# A nanobody against a Janibacter anti-sigma factor antagonist

Our target is the anti-sigma factor antagonist from Janibacter: MALTISTSNSNGAVVVHCTGEIDVSTASQLRDAVQQVILGGSRSVAIDMTGVSFMDSTGLGVVVGRLKTLRREGGTLTIAATAERVRRVFEITGLDKVFVLYRDPADAARAAAETTG

Our starting nanobody, numbered sequentially along the chain, is: EVQLVESGGGVVQPGGSLRLSCAASGFTFDAPFMYWYRQAAGIERELIASIFDEGLTLYVDSVKGRFTISRDNSENTMYLQMNSLRAEDTGLYYCAKIFRGANAGGYSSLDELAVWGQGTLVTVSS

Folding the sequences together gives this model.
């Protein structure tokens, strides 16, 4: 199981693009990537999971932890995801009530920038 | 064998308070997602409160301001402080926990994914 991460700037936010699977063996890569964005001064962050085919509870814990860190700094974290099994993970755990799940990463980025504002 | 055990239920008058707890028997397991559900007679279980890793909490509107969920991460124990109880709070209260690494994407419901307790009865009546 592999995870590839890249970042870009879009609509006033930093977008963390994820491709592959997020589980116990790869979740630290996501944690570290988002942490580096935060340490770099960014407070409007979107995680693009449209390339993610699988995510477990370890991955969800990372996402929650990064949200907590951003909120402490006055920032925002939004999510884009399209695979139904990934979206179902947020829904089953109740995290769809914490995160608005976008399907388009540009929409997630715009929302992050507007909320931090 | 991991088994969740709720305690603290009972009979209380409207306006009263109860404190529920949920602990694992046997050994501690790492559970980043913990929940309280309740089930009134004749209806499906409903989520009422959630607590996640890092202390993020959620409540449904009907309990917000009256109930407080908390956790002791060192023992993976969860609590529900219930104040200003009302007759509509009567029901069987279940705890549920999802341990770290659980394959949430492979299941269709929380019932399949989580470890559940047997429930503790809360009765609010005058």

The structures, and every verdict on whether a change helps, harms or maintains binding, are computed rather than measured.

## CDR3 and CDR1 around the target's Ser57

Let's begin with F99Y, in the binder's CDR3, which scores level with the starting design. Phe99 hydrogen-bonds to the target's Ser57 through its backbone, and Tyr99 does the same. The side chain plays no part in that bond, which is probably why an added hydroxyl makes so little difference. The start remains our working design, the one we build on and compare against.

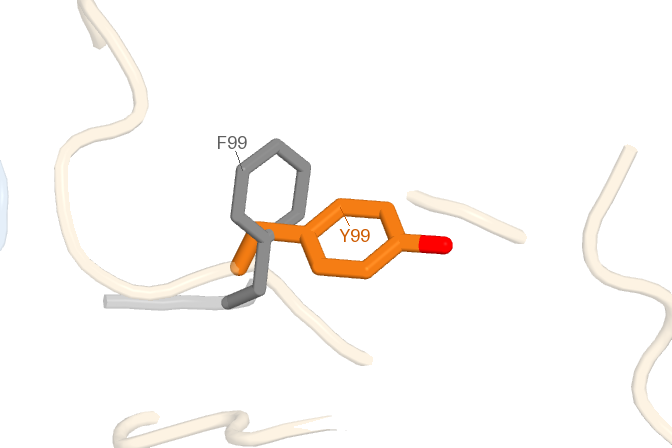
Here is F99Y, with the old side chain gray and the new one orange; target residues are blue in these close-ups, though none is near enough to appear here. Each close-up shows one of several predicted models, with close polar atoms joined by dashes; the discussion ignores those that don't recur across predictions.

Over in CDR1, F33N scores below the working design. Phe33 rests against the target's Ser57, Leu60 and Leu95, a largely nonpolar patch. With asparagine, the binder cannot be placed reliably, so we have no new contacts to inspect. A small polar amide is presumably a poor substitute for a ring beside leucines. We keep Phe33.

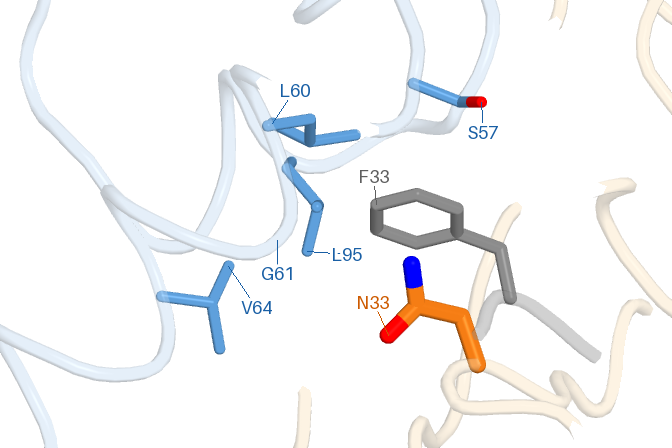
F33N is shown with the target's Ser57, Leu60, Gly61, Val64 and Leu95.

Back in CDR3, A104L scores above the working design. Alanine reaches only the target's Val89, whereas leucine keeps that contact and extends to Asp56 and Ser57. The longer hydrophobic side chain seems to fill space that a methyl group leaves open, enough to outweigh a lost contact between the binder's Leu110 and the target's Ile92. We carry Leu104 forward.

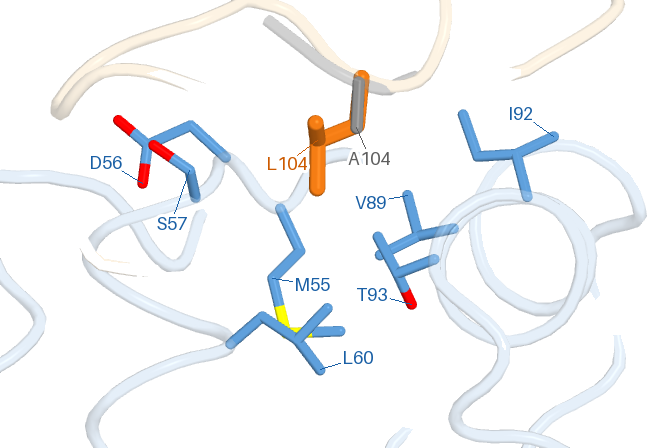
A104L appears among target residues including Met55, Asp56, Ser57, Leu60 and Val89.

## CDR2 and the target's helices

Now take E54R, in CDR2: it scores below our updated working design. Glu54 lies against the target's Gly65, forms a salt bridge with Arg66 and hydrogen-bonds through its backbone to Lys68. Arginine would bring a positive charge toward these basic residues. Repulsion is a reasonable guess, but the modelled complex is too uncertain to confirm it. Glu54 stays.

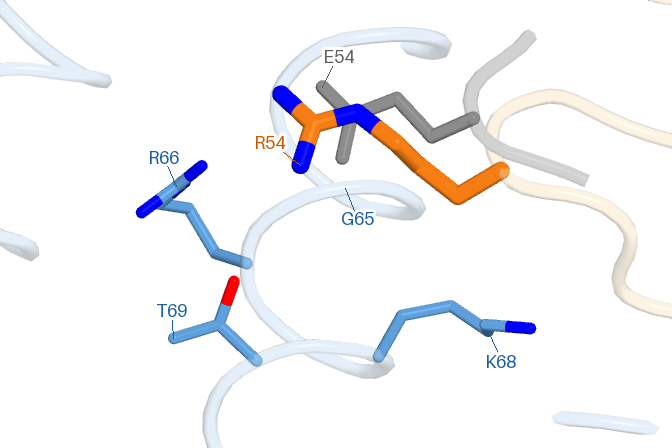
E54R is seen beside the target's Gly65, Arg66, Lys68 and Thr69.

Further along CDR2, L58W scores about the same as the working design. Leucine touches the target's Val98, and tryptophan touches the neighboring Lys97 instead. The larger side chain apparently trades one contact for another of similar worth, and we stay with leucine.

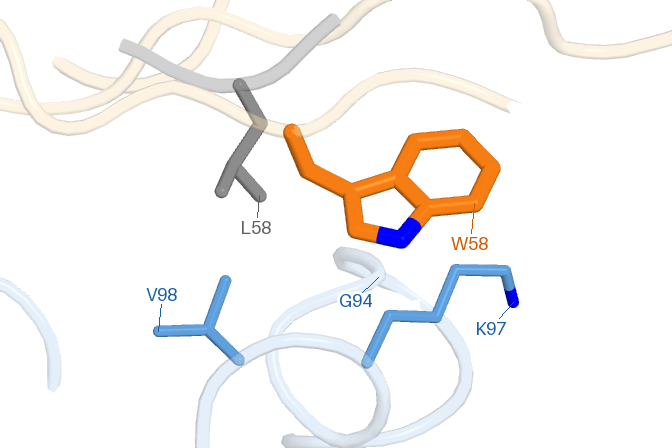
This view shows L58W with the target's Gly94, Lys97 and Val98.

What about two CDR2 changes together, G55D and L58I? The pair scores on a par with the working design. Position 55 only grazes the target's Lys68, whether as glycine or aspartate, so the added charge yields no salt bridge. Ile58 meets the target's Val98 just as its isomer leucine does. The binder's Leu56 picks up a contact with Lys68, without evident benefit, and neither change is kept.

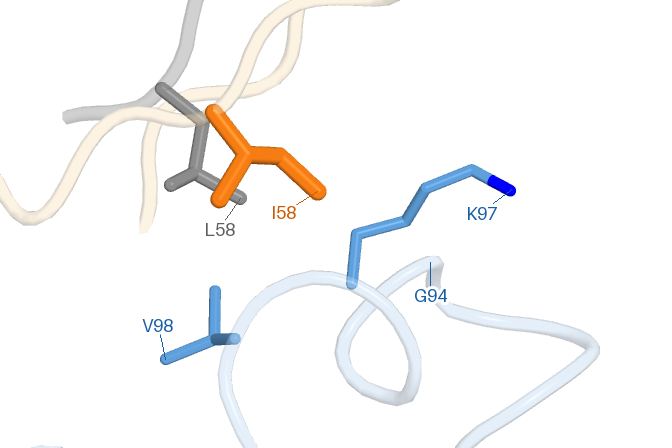
L58I is drawn with the target's Gly94, Lys97 and Val98.

With F52L, also in CDR2, the score falls below that of the working design. Phe52 sits against the target's Leu95, while Leu52 meets Val64 instead. The effects spread across the binder: Tyr35 loses its hydrogen bond to the target's Thr93, and Glu54 and Leu104 lose touch with the target's Gly65 and Asp56, respectively. The binder's Leu110 does regain the target's Ile92, but the ring appears to help seat the interface as a whole. We retain Phe52.

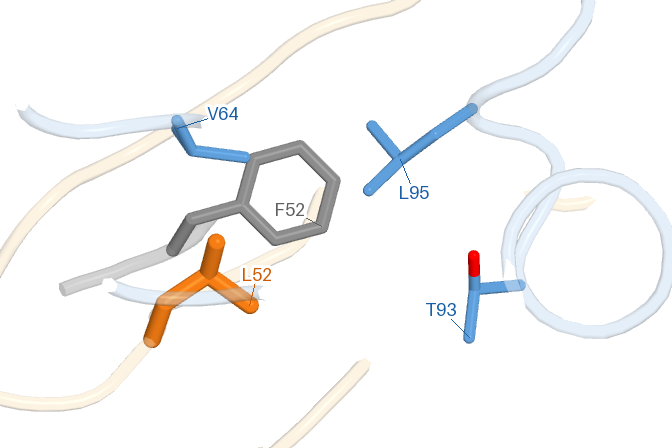
F52L is shown near the target's Val64, Thr93 and Leu95.

Combine F52L with G101L, in CDR3, and the result scores far below the working design. Beforehand, Phe52 contacts the target's Leu95, and the Gly101 backbone hydrogen-bonds to the target's Ser57. Afterward, no trustworthy arrangement of the two proteins emerges. Since F52L alone costs less, G101L probably adds damage of its own, at least in this pairing. Glycine can fit spaces and backbone angles that leucine cannot, and this loop may need that freedom. Both changes are dropped.

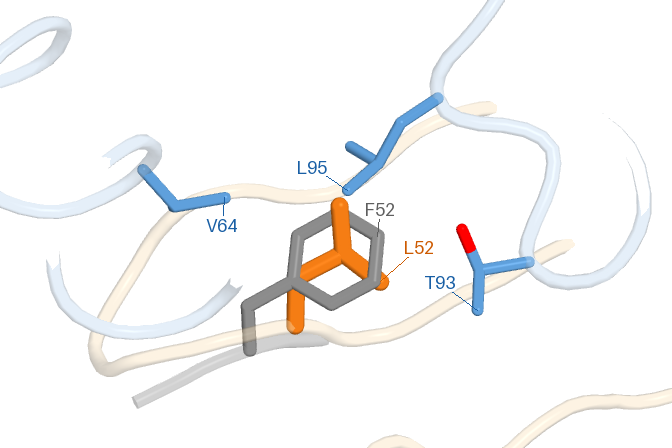
The F52L change from this pair appears with the target's Val64, Thr93 and Leu95.

## Along the target from Ser57 to Lys68

R100K, in CDR3, leaves the score essentially unchanged. Arginine and lysine both lean on the target's Thr58. Each offers a long, flexible chain with a positive tip, and that contact seems indifferent to which it gets. The working design keeps Arg100.

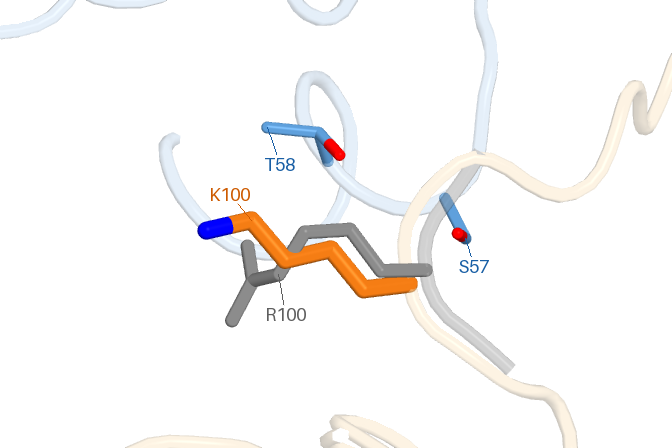
R100K is seen next to the target's Ser57 and Thr58.

Returning to CDR2, we find that E54Y scores level with the working design. Tyrosine gives up glutamate's salt bridge to the target's Arg66, but preserves the Gly65 contact and the backbone hydrogen bond to Lys68, and it also reaches Val64. The extra nonpolar packing may make up for the lost ion pair, so a negative charge looks dispensable here. With nothing gained, we keep Glu54.

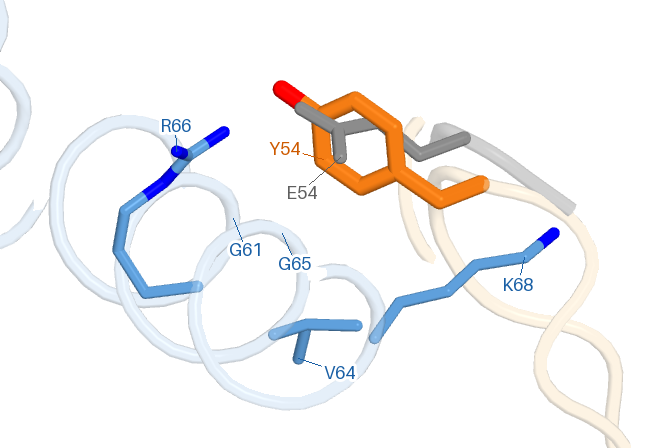
E54Y is shown with target residues including Val64, Gly65, Arg66 and Lys68.

At the same position, E54D scores below the working design. Glutamate engages the target's Gly65, Arg66 and Lys68, but aspartate gives no dependable model of the complex. The charge is the same and the side chain is one methylene shorter. Taken with tyrosine and arginine, that suggests reach matters here, provided it does not bring a positive charge. Glu54 remains.

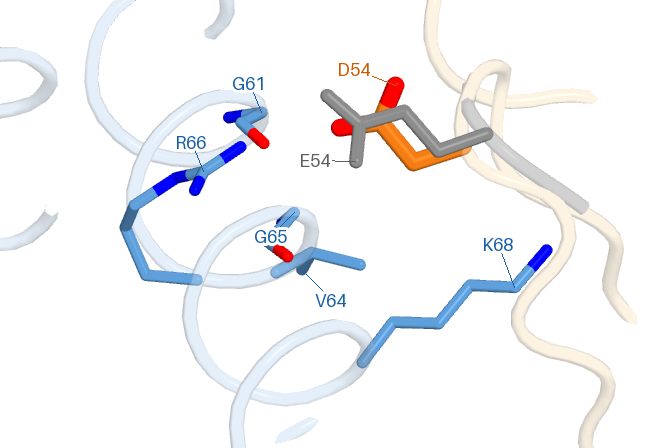
Here E54D lies beside the target's Gly61, Val64, Gly65, Arg66 and Lys68.

In CDR1, the F33H design scores below the working one. Phe33 covers the target's Ser57, Leu60 and Leu95, while histidine leaves the binder's placement uncertain. Histidine is aromatic, but smaller and more polar than phenylalanine. Recall the asparagine result: both point to a need for broad hydrophobic surface at this position. We hold on to Phe33.

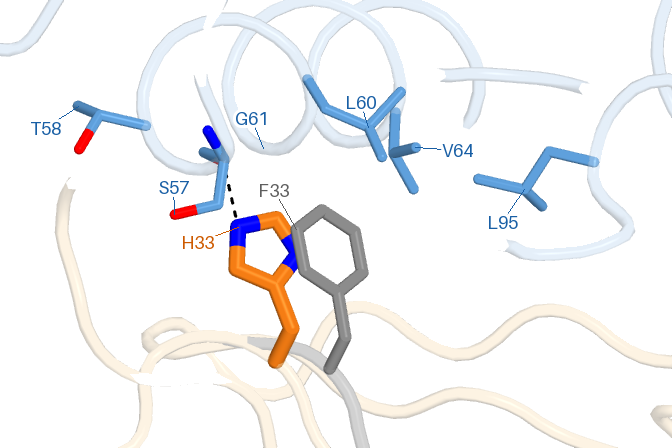
F33H appears with target residues including Ser57, Leu60, Val64 and Leu95.

## Around the target's Phe54, Thr93 and Lys97

Next come P32I in CDR1 and L58Y in CDR2, which together score above the working design. Pro32 only brushes the target's Ser57, whereas Ile32 settles against it. Position 58 shifts from the target's Val98 to Lys97, as it does with tryptophan.

Other binder residues adjust too. Phe33 exchanges the target's Ser57 for Val64 and Thr93, and Phe52 gains the target's Gly94. Meanwhile Glu54 leaves the target's Gly65, and Phe99 loses its backbone bond to Ser57. Better overall packing is plausible, but neither change is tested alone, so we cannot assign the credit. Both enter the working design.

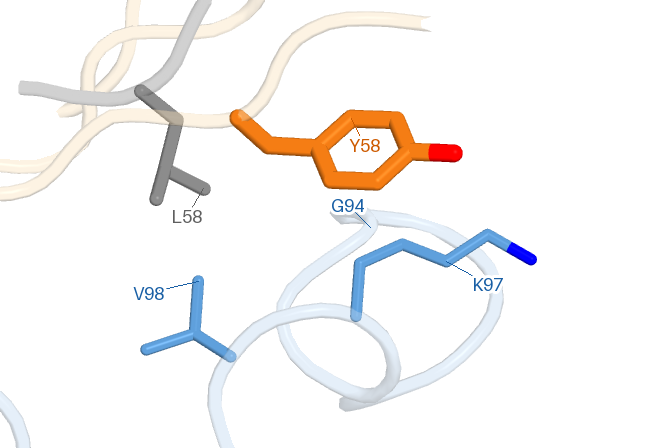
L58Y is shown alongside the target's Gly94, Lys97 and Val98.

In CDR3, G105F scores far above this new working design. Gly105 hardly reaches the target's Phe54, Met55 and Arg85. Phenylalanine presses against all of them, and against Ser53, Val86 and Val89 as well. The likely explanation is that the ring fills a vacant, largely hydrophobic hollow between a target loop and a helix.

The nearby stretch of CDR3 also engages more closely. Phe99 recovers its backbone bond to the target's Ser57, while the target's Thr58 gains packing from Arg100 and a hydrogen bond with the Gly101 backbone. We carry Phe105 forward.

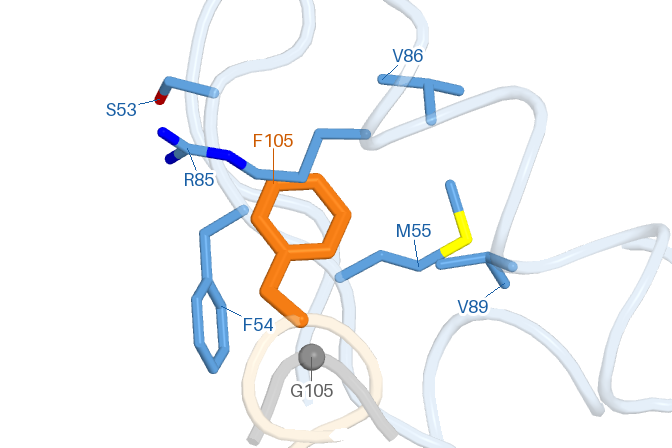
G105F is seen among the target's Ser53, Phe54, Met55, Arg85, Val86 and Val89.

Turn to CDR1, where Y35N scores far below the working design. Tyr35 both rests on the target's Thr93 and hydrogen-bonds to its backbone. Asparagine can form hydrogen bonds too, but here it scarcely reaches Thr93. The binder's Phe33 also loses the target's Val64 and Leu95, and the binder's Phe52 swaps the target's Gly94 for Val64. Tyrosine therefore seems to deliver a hydroxyl at the needed distance while supporting the neighboring rings. Tyr35 stays.

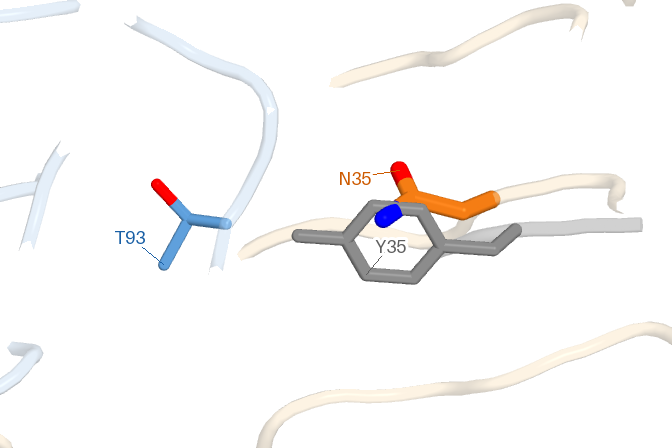
Y35N is drawn with the target's Thr93.

## CDR2 beside the target's Lys68

The CDR2 change E54T scores below the working design. By now, Glu54 contacts the target only through its backbone hydrogen bond to Lys68. Threonine keeps that bond and adds packing against the target's Val64 and Gly65. But look at the neighbors: the binder's Asp53 loses its packing and salt bridge with Lys68, and Phe52 loses the target's Gly94. A short, branched side chain may shift the loop at their expense, which would fit the poor showing of the similarly short aspartate. We keep Glu54.

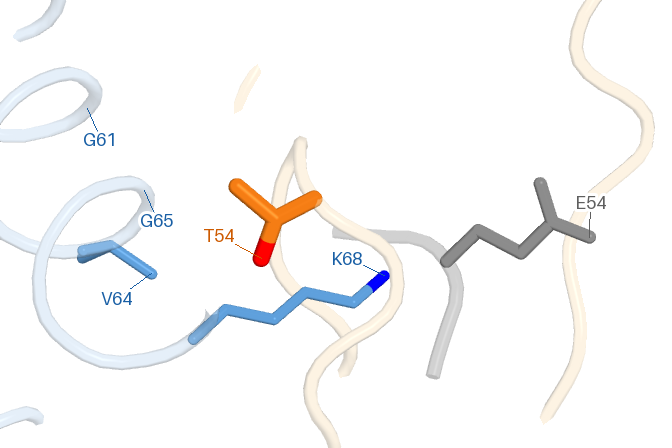
E54T is shown with the old binder laid onto the new pose, beside the target's Gly61, Val64, Gly65 and Lys68.

## The whole interface

The best design overall carries P32I, L58Y, A104L and G105F. It scores far above the start, and its interface is predicted with confidence.

Its sequence is: EVQLVESGGGVVQPGGSLRLSCAASGFTFDAIFMYWYRQAAGIERELIASIFDEGLTYYVDSVKGRFTISRDNSENTMYLQMNSLRAEDTGLYYCAKIFRGANLFGYSSLDELAVWGQGTLVTVSS

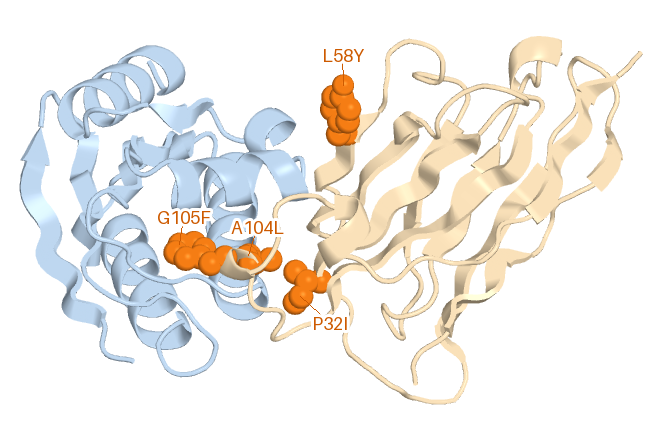
The whole final complex has the target in pale blue and the binder in pale orange, with side chains that differ from the start as orange spheres.

So what does this target want from a binder? In CDR3, the predictions favor large hydrophobic side chains, leucine at 104 and especially phenylalanine at 105, between the target's Ser53–Asp56 loop and the helix bearing Val89. Just before them, the backbones of Phe99, Gly101 and Ala102 hydrogen-bond to the target around Ser57 and Thr58, and glycine looks the safer choice at 101.

In CDR1 and CDR2, the predictions favor an aromatic cluster of Phe33, Tyr35 and Phe52 over the target's Thr93–Leu95 stretch, with the tyrosine bonded to the target's backbone. Nearby, the binder's acidic Asp53 pairs with the target's Lys68, and position 54 does best with glutamate or tyrosine. Ile32 and Tyr58 are favored as a pair, although 58 accepts several side chains, and 99 and 100 tolerate conservative swaps.

For predicted binding, avoid smaller polar residues at 33 and 35, leucine in place of the ring at 52, arginine or short side chains at 54, and probably bulk at 101.